Minibinder variants against small ribosomal subunit protein uS7

The target was uS7, a protein of the small ribosomal subunit. The binding site covered its C-terminal helix, the aromatic tail that follows, and part of a neighbouring pair of strands.

Target sequence: MGRITSSRSQLIGDPRHHSLLASKFINCLMLDGKKTTAQRVFYDALEEIGKRHEGEETPIEVFEAALENIKPYIEVRSKRVGGASYQVPMQVNKARQQSLAIRWILAAVRDKKGRPMALKLADELLAGFKKEGAAYTKRENTHRMADANKAFAHFAW

Starting design, an 84-residue minibinder: SMLRKALLQFLREYAEAGGDANKVYRAFKRFLRKLIEVAKADPSDKEFRAALHFFAKQALDKLRGKFGENEEYREALEILKKIQ

A model of the two together, with the target as the first chain:
């Protein structure tokens, strides 16, 4: 017997696209253990993307590309030395890059009011795909702060 | 970016000041005013504004350690409070 298809066994909670990223995103979208509600929101958002996206990418490809665009690779972290706090630019490992991108998308979506969650999520993902939107702006601001701290640290005072 | 551009401008003016505390603090006040504009460009990102404030405070503390506290320094402190 072919294995339980490796794709299906890897895509707990995402039987449609076999995307591990989508599965993780749905888990993070979930509130109060309501996975079915989170799945519906996610798939409704992909459907909305399909109606609006004009390129050749499928909705799941738009989602994955948007996530990739929003991932930061450097950030500033606070460090205490001798009772003083410093902002230190640090590279972001791949797991944290993914966690931050998901967190920023969800924060942007949850912050807006007056629209169905699926439509807000579609809006944010379509914007992120074009390297725009609140989550992408958060990534850019994170990089700007890291860049400024690097330049400041290297200046010969 | 506007942030990096503002910082490099300050660093240039710092070098041109030749160790004159008043010139340094006046240049830093100009830098702080540009940071207020950078913060206003994205008013929804409170964490970014807090990070800008911390960055500016760290820079001002270094300047205070080198040039001391004078009236220009105290004016810079007041402007710093507006970055948040």
């Amino acid at each position: 017997m072919g294995r339980i298809t490796s794709s299906r066994s890897q895509l707990i909670g995402d039987p449609r696209h076999h995307s591990l990223l989508a599965s993780k995103f749905i888990n993070c979208l979930m509130l109060d253990g309501k996975k079915t509600t989170a799945q519906r929101v996610f798939y409704d958002a992909l459907e909305e993307i399909g109606k609006r996206h004009e390129g050749e990418e499928t909705p799941i490809e738009v989602f994955e590309a948007a996530l990739e665009n929003i991932k930061p690779y450097i950030e500033v972290r606070s460090k205490r030395v001798g009772g003083a706090s410093y902002q230190v630019p640090m590279q972001v490992n791949k797991a944290r890059q993914q966690s931050l991108a998901i967190r920023w998308i969800l924060a942007a979506v949850r912050d807006k009011k007056g629209r169905p969650m699926a439509l807000k999520l579609a809006d944010e993902l379509l914007a992120g795909f074009k390297k725009e939107g609140a989550a992408y702006t958060k990534r850019e601001n994170t990089h700007r702060m890291a860049d400024a701290n690097k330049a400041f640290a290297h200046f010969a005072w | 970016s506007m942030l990096r551009k503002a910082l490099l401008q300050f660093l240039r003016e710092y070098a041109e000041a030749g160790g004159d505390a008043n010139k340094v603090y006046r240049a830093f006040k100009r830098f702080l005013r540009k940071l207020i504009e950078v913060a206003k460009a994205d008013p929804s990102d409170k964490e970014f504004r807090a990070a800008l404030h911390f960055f500016a405070k760290q820079a001002l503390d270094k300047l205070r350690g080198k040039f001391g506290e004078n009236e220009e320094y105290r004016e810079a402190l007041e402007i710093l409070k507006k970055i948040q």

All structures and outcomes here were computed, and none was measured at the bench. In the starting model, the binder met the target through helix 1, helix 3 and the loop leading into helix 3. Each design was made from the running best, initially the starting design, and changes always refer to binder residues.

As a result of L3Y, a great deal of predicted affinity toward the target was lost. L3, in helix 1, had rested against target R144 and A148, and with tyrosine the binder could not be placed reliably. The ring was probably too large for a spot so close to the target helix.

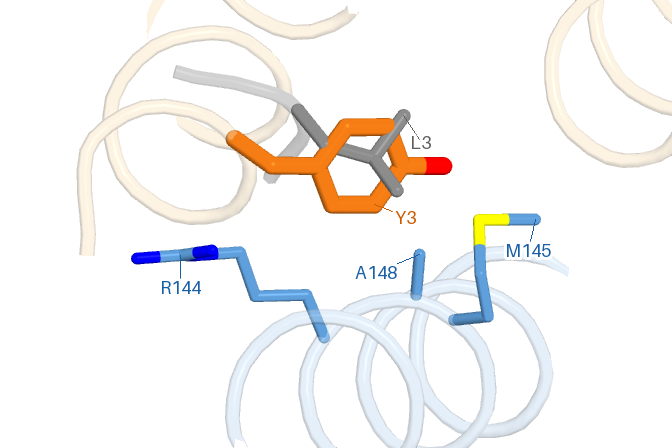
L3Y beside target R144, M145 and A148, with the old side chain gray, the new one orange and target residues blue. Throughout, dashed lines are the polar contacts of just the one model drawn; the text goes by what most predictions agree on, which may be fewer bonds.

The modelled interaction between the target and the F54Y variant was essentially unaffected, and the change was not kept. Either ring at this helix 3 position lay against target Q87, so the hydroxyl appeared to add little. Binder K62 lost its contact with target F152 at no evident cost.

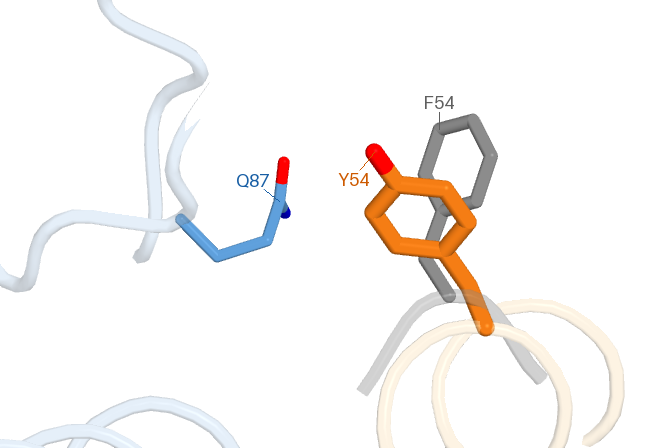
F54Y beside target Q87.

Benchmarked against the running best, the R4L variant ranked higher for predicted binding and took its place. R4, in helix 1, had formed a salt bridge with target D147, whereas leucine only grazed target D147, A148 and A151. Binder L11 gained contact with target W157, and binder K62 lost contact with target F152. A nonpolar side chain may have suited the two alanines better, and exposed salt bridges often contribute little.

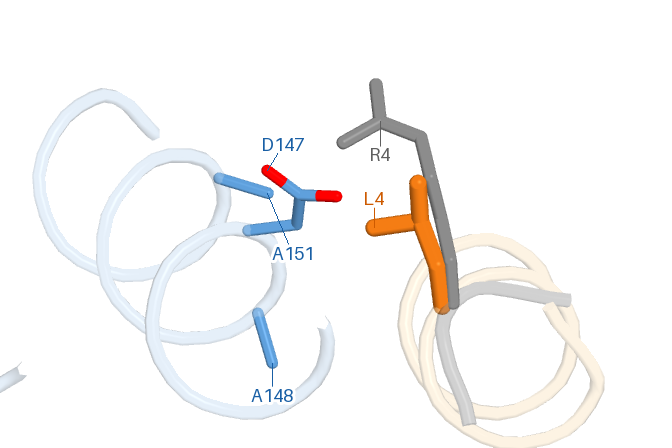
R4L beside target D147, A148 and A151.

Predicted engagement of the target by the E47Y variant waned. E47, in helix 3, had made a salt bridge with target K138, which tyrosine hardly reached. Losing the charge pair was the likely cost.

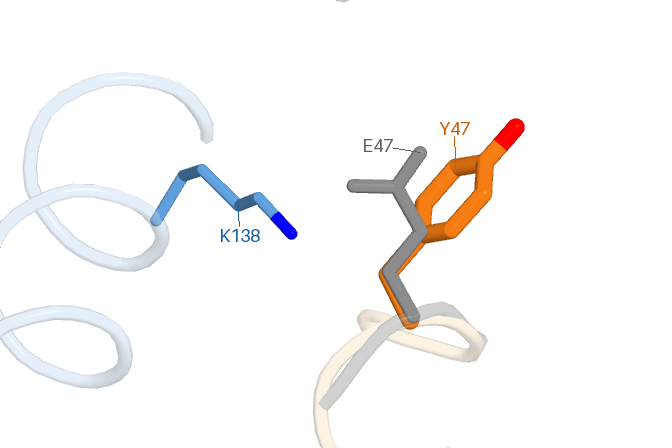
E47Y beside target K138.

After F54N, the computed affinity was about the same, and F54 stayed. The ring had leaned on target Q87, while asparagine made only glancing contact, suggesting that this packing contributed little.

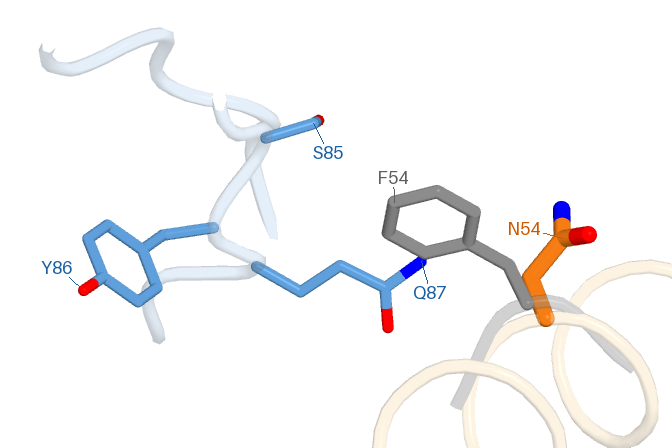
F54N beside target S85, Y86 and Q87.

As a result of K62Y, much of the predicted affinity was lost. K62, in helix 3, had lain against target W157, and tyrosine instead contacted target F152, F155 and A156. Binder F10, L11 and Y14 all lost their hold on target W157. The new ring seemed to disturb the seating of that tryptophan, which its own contacts did not make up for.

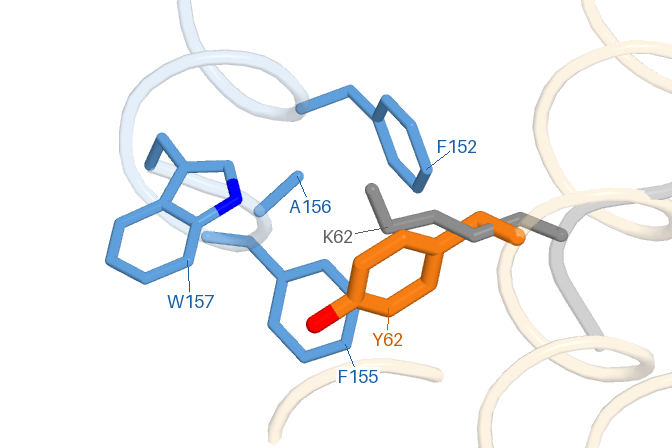
K62Y beside target F152, F155, A156 and W157.

The predicted interaction with the K66Y variant was largely unaffected, and K66 was retained. In helix 3, a hydrogen bond from lysine to the backbone of target W157 gave way to tyrosine packing against the same residue. Binder K62 regained target F152, while binder F10 lost target W157. These exchanges may have roughly cancelled.

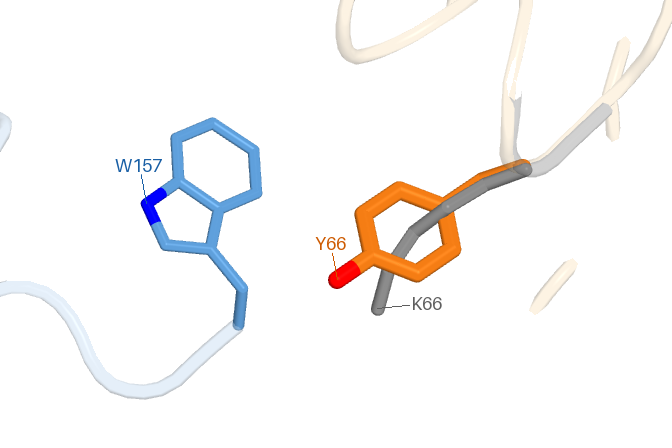
K66Y beside target W157.

Set against the running best, the E47D variant ranked about equally for predicted binding and was not carried forward. Aspartate preserved the salt bridge with target K138. Together with E47Y, this suggested that negative charge mattered more here than side-chain length.

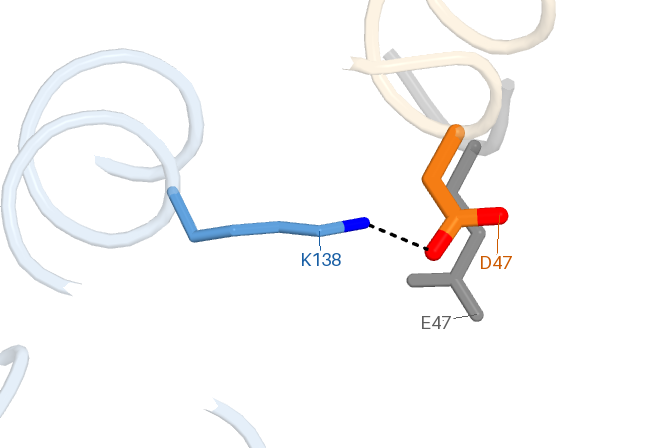
E47D beside target K138.

Modelled engagement of the target by the F10Y/A59M variant weakened. In helix 1, F10 had sat against target W157, which tyrosine only brushed. In helix 3, methionine kept the contact of A59 with target F152 and also reached W157, while binder Y14 lost target F155. Extra bulk may have crowded the target's tail, but neither change was tested alone.

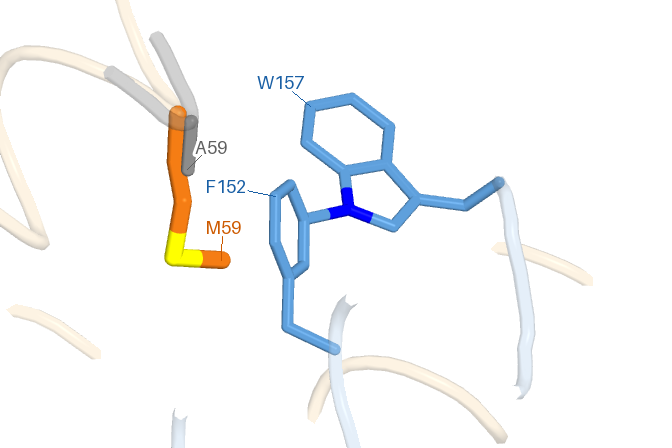
A59M beside target F152 and W157.

After L3A, the predicted affinity was far lower. In the running best, L3 touched target R144, M145 and A148, and with alanine no dependable binding arrangement emerged. Since tyrosine had also fared badly, the position appeared to need a hydrophobic side chain of about leucine's size.

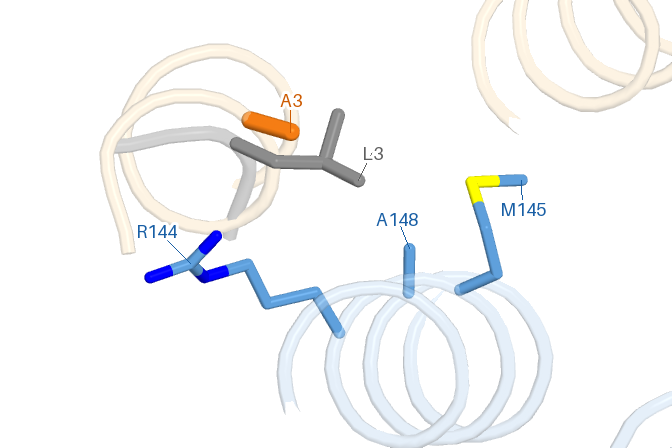
L3A beside target R144, M145 and A148.

F10N resulted in a large loss of predicted affinity. F10 had contacted target W157, and the variant's placement on the target was uncertain. Asparagine is small, polar and poorly suited to helices, so it may have both removed a surface for the tryptophan and unsettled helix 1.

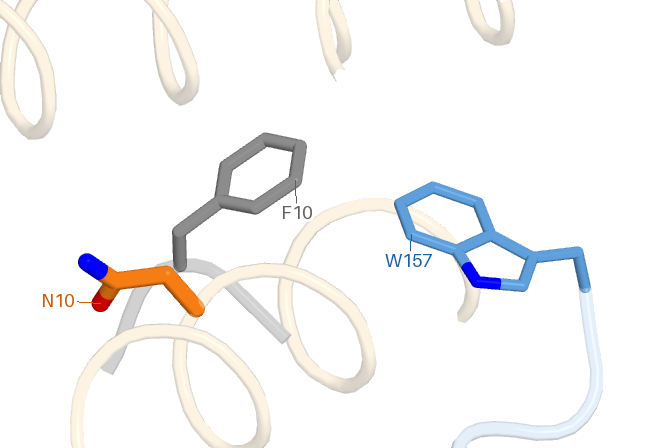
F10N beside target W157, with the variant laid onto the earlier design's pose.

The computed interaction between the target and the L4K variant suffered. Leucine's light contacts with target D147, A148 and A151 disappeared, and lysine found no lasting partner despite the nearby aspartate. Both arginine and lysine had now ranked below leucine, consistent with a preference for an uncharged side chain here.

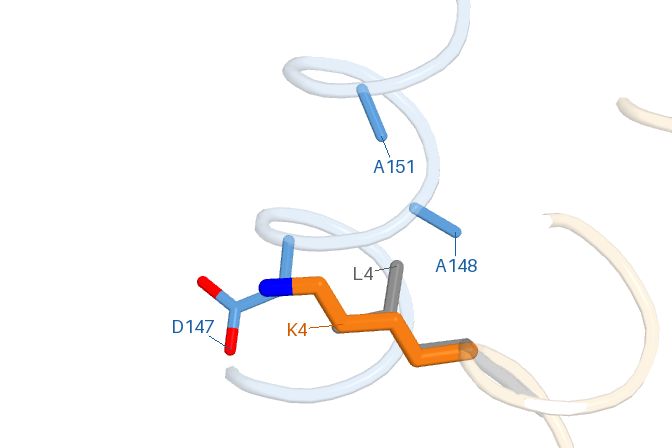
L4K beside target D147, A148 and A151.

Compared with the running best, the F48D variant ranked far lower for predicted binding. F48, in helix 3, had covered target N141 and M145. Aspartate made a salt bridge with target K138 and a hydrogen bond to N141 but gave up M145, and binder D45 lost its own hydrogen bond to target N141. The new polar contacts apparently could not replace a ring against the methionine.

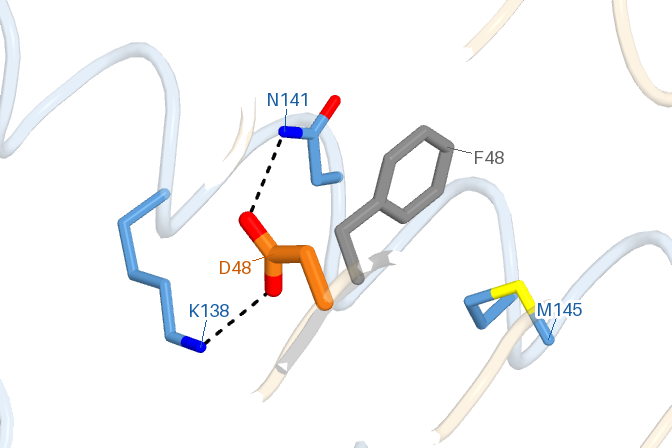
F48D beside target K138, N141 and M145.

Predicted engagement by the L4M/K66E variant waned sharply. Methionine lay more fully against target D147 and A151 than leucine had, while glutamate lost the hydrogen bond of K66 to the backbone of target W157. Binder K62 picked up such a bond and binder L8 reached target F155, but binder L3 and Y14 lost target M145 and F155, respectively. W157 ends the target chain, so an acid may have been repelled by its terminal carboxylate, although the effects of the two changes could not be separated.

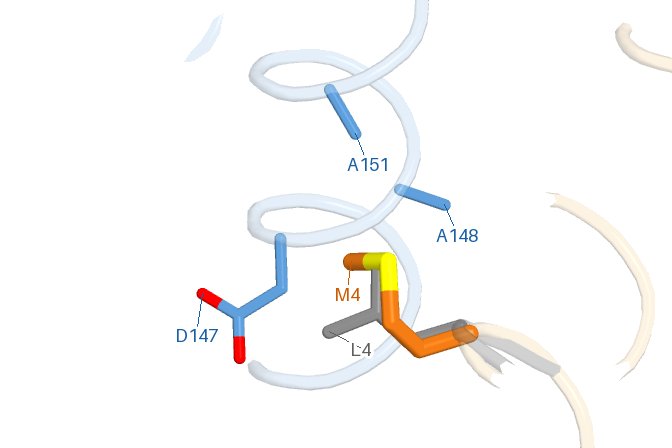
L4M beside target D147, A148 and A151.

After E47K/K62G, the expected affinity was far lower. The model gave no trustworthy placement, so new contacts could not be read. E47K put a positive charge where an acid had paired with target K138, and K62G replaced a side chain that touched target W157 with a residue that tends to loosen helices. Either or both could have been responsible.

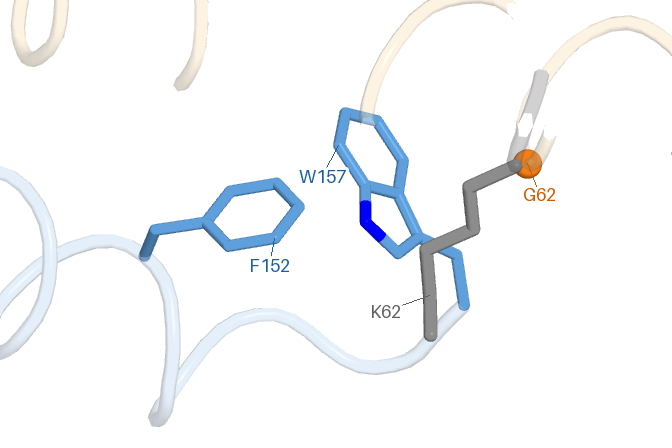
K62G beside target F152 and W157.

As a result of E47R/F54Y, predicted affinity fell steeply. Arginine lost the salt bridge to target K138 and made no stable contact of its own. Tyrosine stayed against target Q87 and added a hydrogen bond to target S85, and binder K62 regained target F152. F54Y alone had been neutral in the starting design, making the charge reversal the likelier cause.

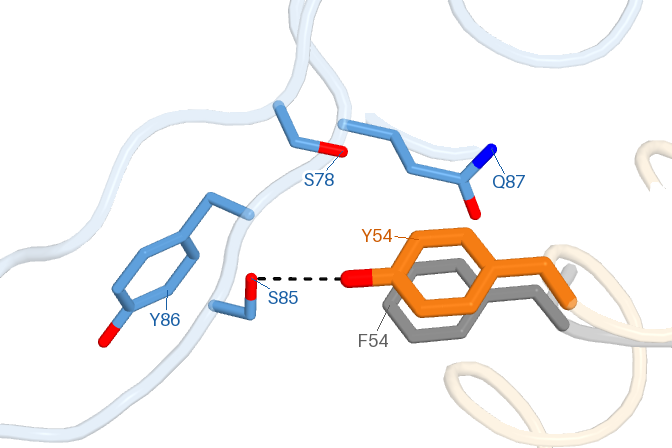
F54Y beside target S78, S85, Y86 and Q87.

The predicted interaction benefited from A15R/A51Q, and this design became the running best. A15, in helix 1, had made no consistent contact, whereas arginine reached target F155. In helix 3, glutamine kept the contact of A51 with target M145 and added a backbone hydrogen bond with target Q87. The longer side chains plausibly extended the interface, but their separate contributions were unknown.

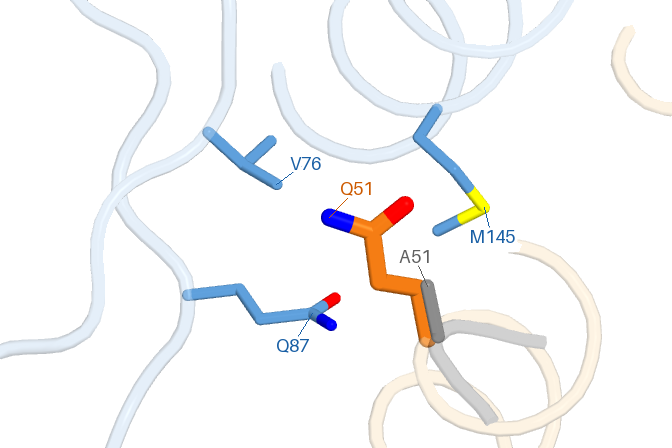
A51Q beside target V76, Q87 and M145.

Benchmarked against that running best, the D42N variant ranked higher for predicted binding and was kept. Both side chains at this loop position hydrogen-bonded to target N141, so the contacts did not explain the gain. Removing a charge near binder D45 and E47 may have eased local repulsion.

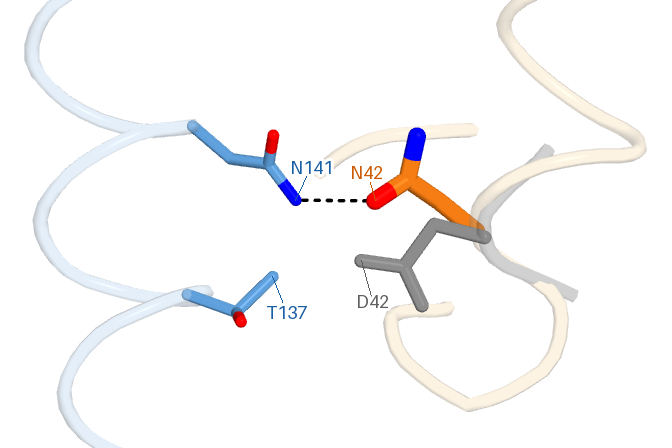
D42N beside target T137 and N141.

The best design overall carried R4L/A15R/D42N/A51Q. It ranked far above the start for predicted binding, and its interface was modelled with confidence. In that model binder Q51 still touched target M145, but its hydrogen bond with target Q87 was not seen.

Final sequence: SMLLKALLQFLREYREAGGDANKVYRAFKRFLRKLIEVAKANPSDKEFRAQLHFFAKQALDKLRGKFGENEEYREALEILKKIQ

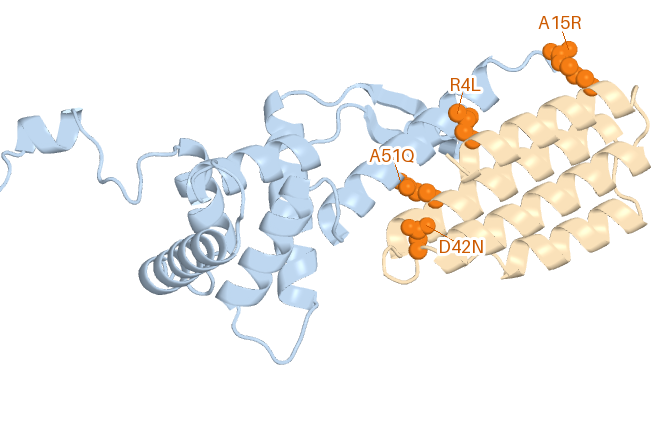
The final complex, with the target pale blue, the binder pale orange and side chains that differ from the start as orange spheres.

Overall, the predictions favored hydrophobic cover for the target's C-terminal helix and tail. Around target M145 and A148, this meant a leucine-sized side chain at binder position 3 and phenylalanine at 48, alongside the unvaried L7, L52 and F55. Around target F155 and W157, it meant binder F10, L11, Y14 and L63 with the long, flexible K62, and either lysine or tyrosine at 66. At the polar end, the predictions favored an acid at binder position 47 for target K138, and a neutral amide at 42 for target N141. They also preferred leucine at binder position 4 and the R15/Q51 pair, while position 54 was tolerant. The choices to avoid were a much larger or smaller residue at 3, a positive charge at 4, loss or reversal of the charge at 47, small polar replacements for F10 or F48, and a ring at 62, where new contacts came at the expense of those around target W157.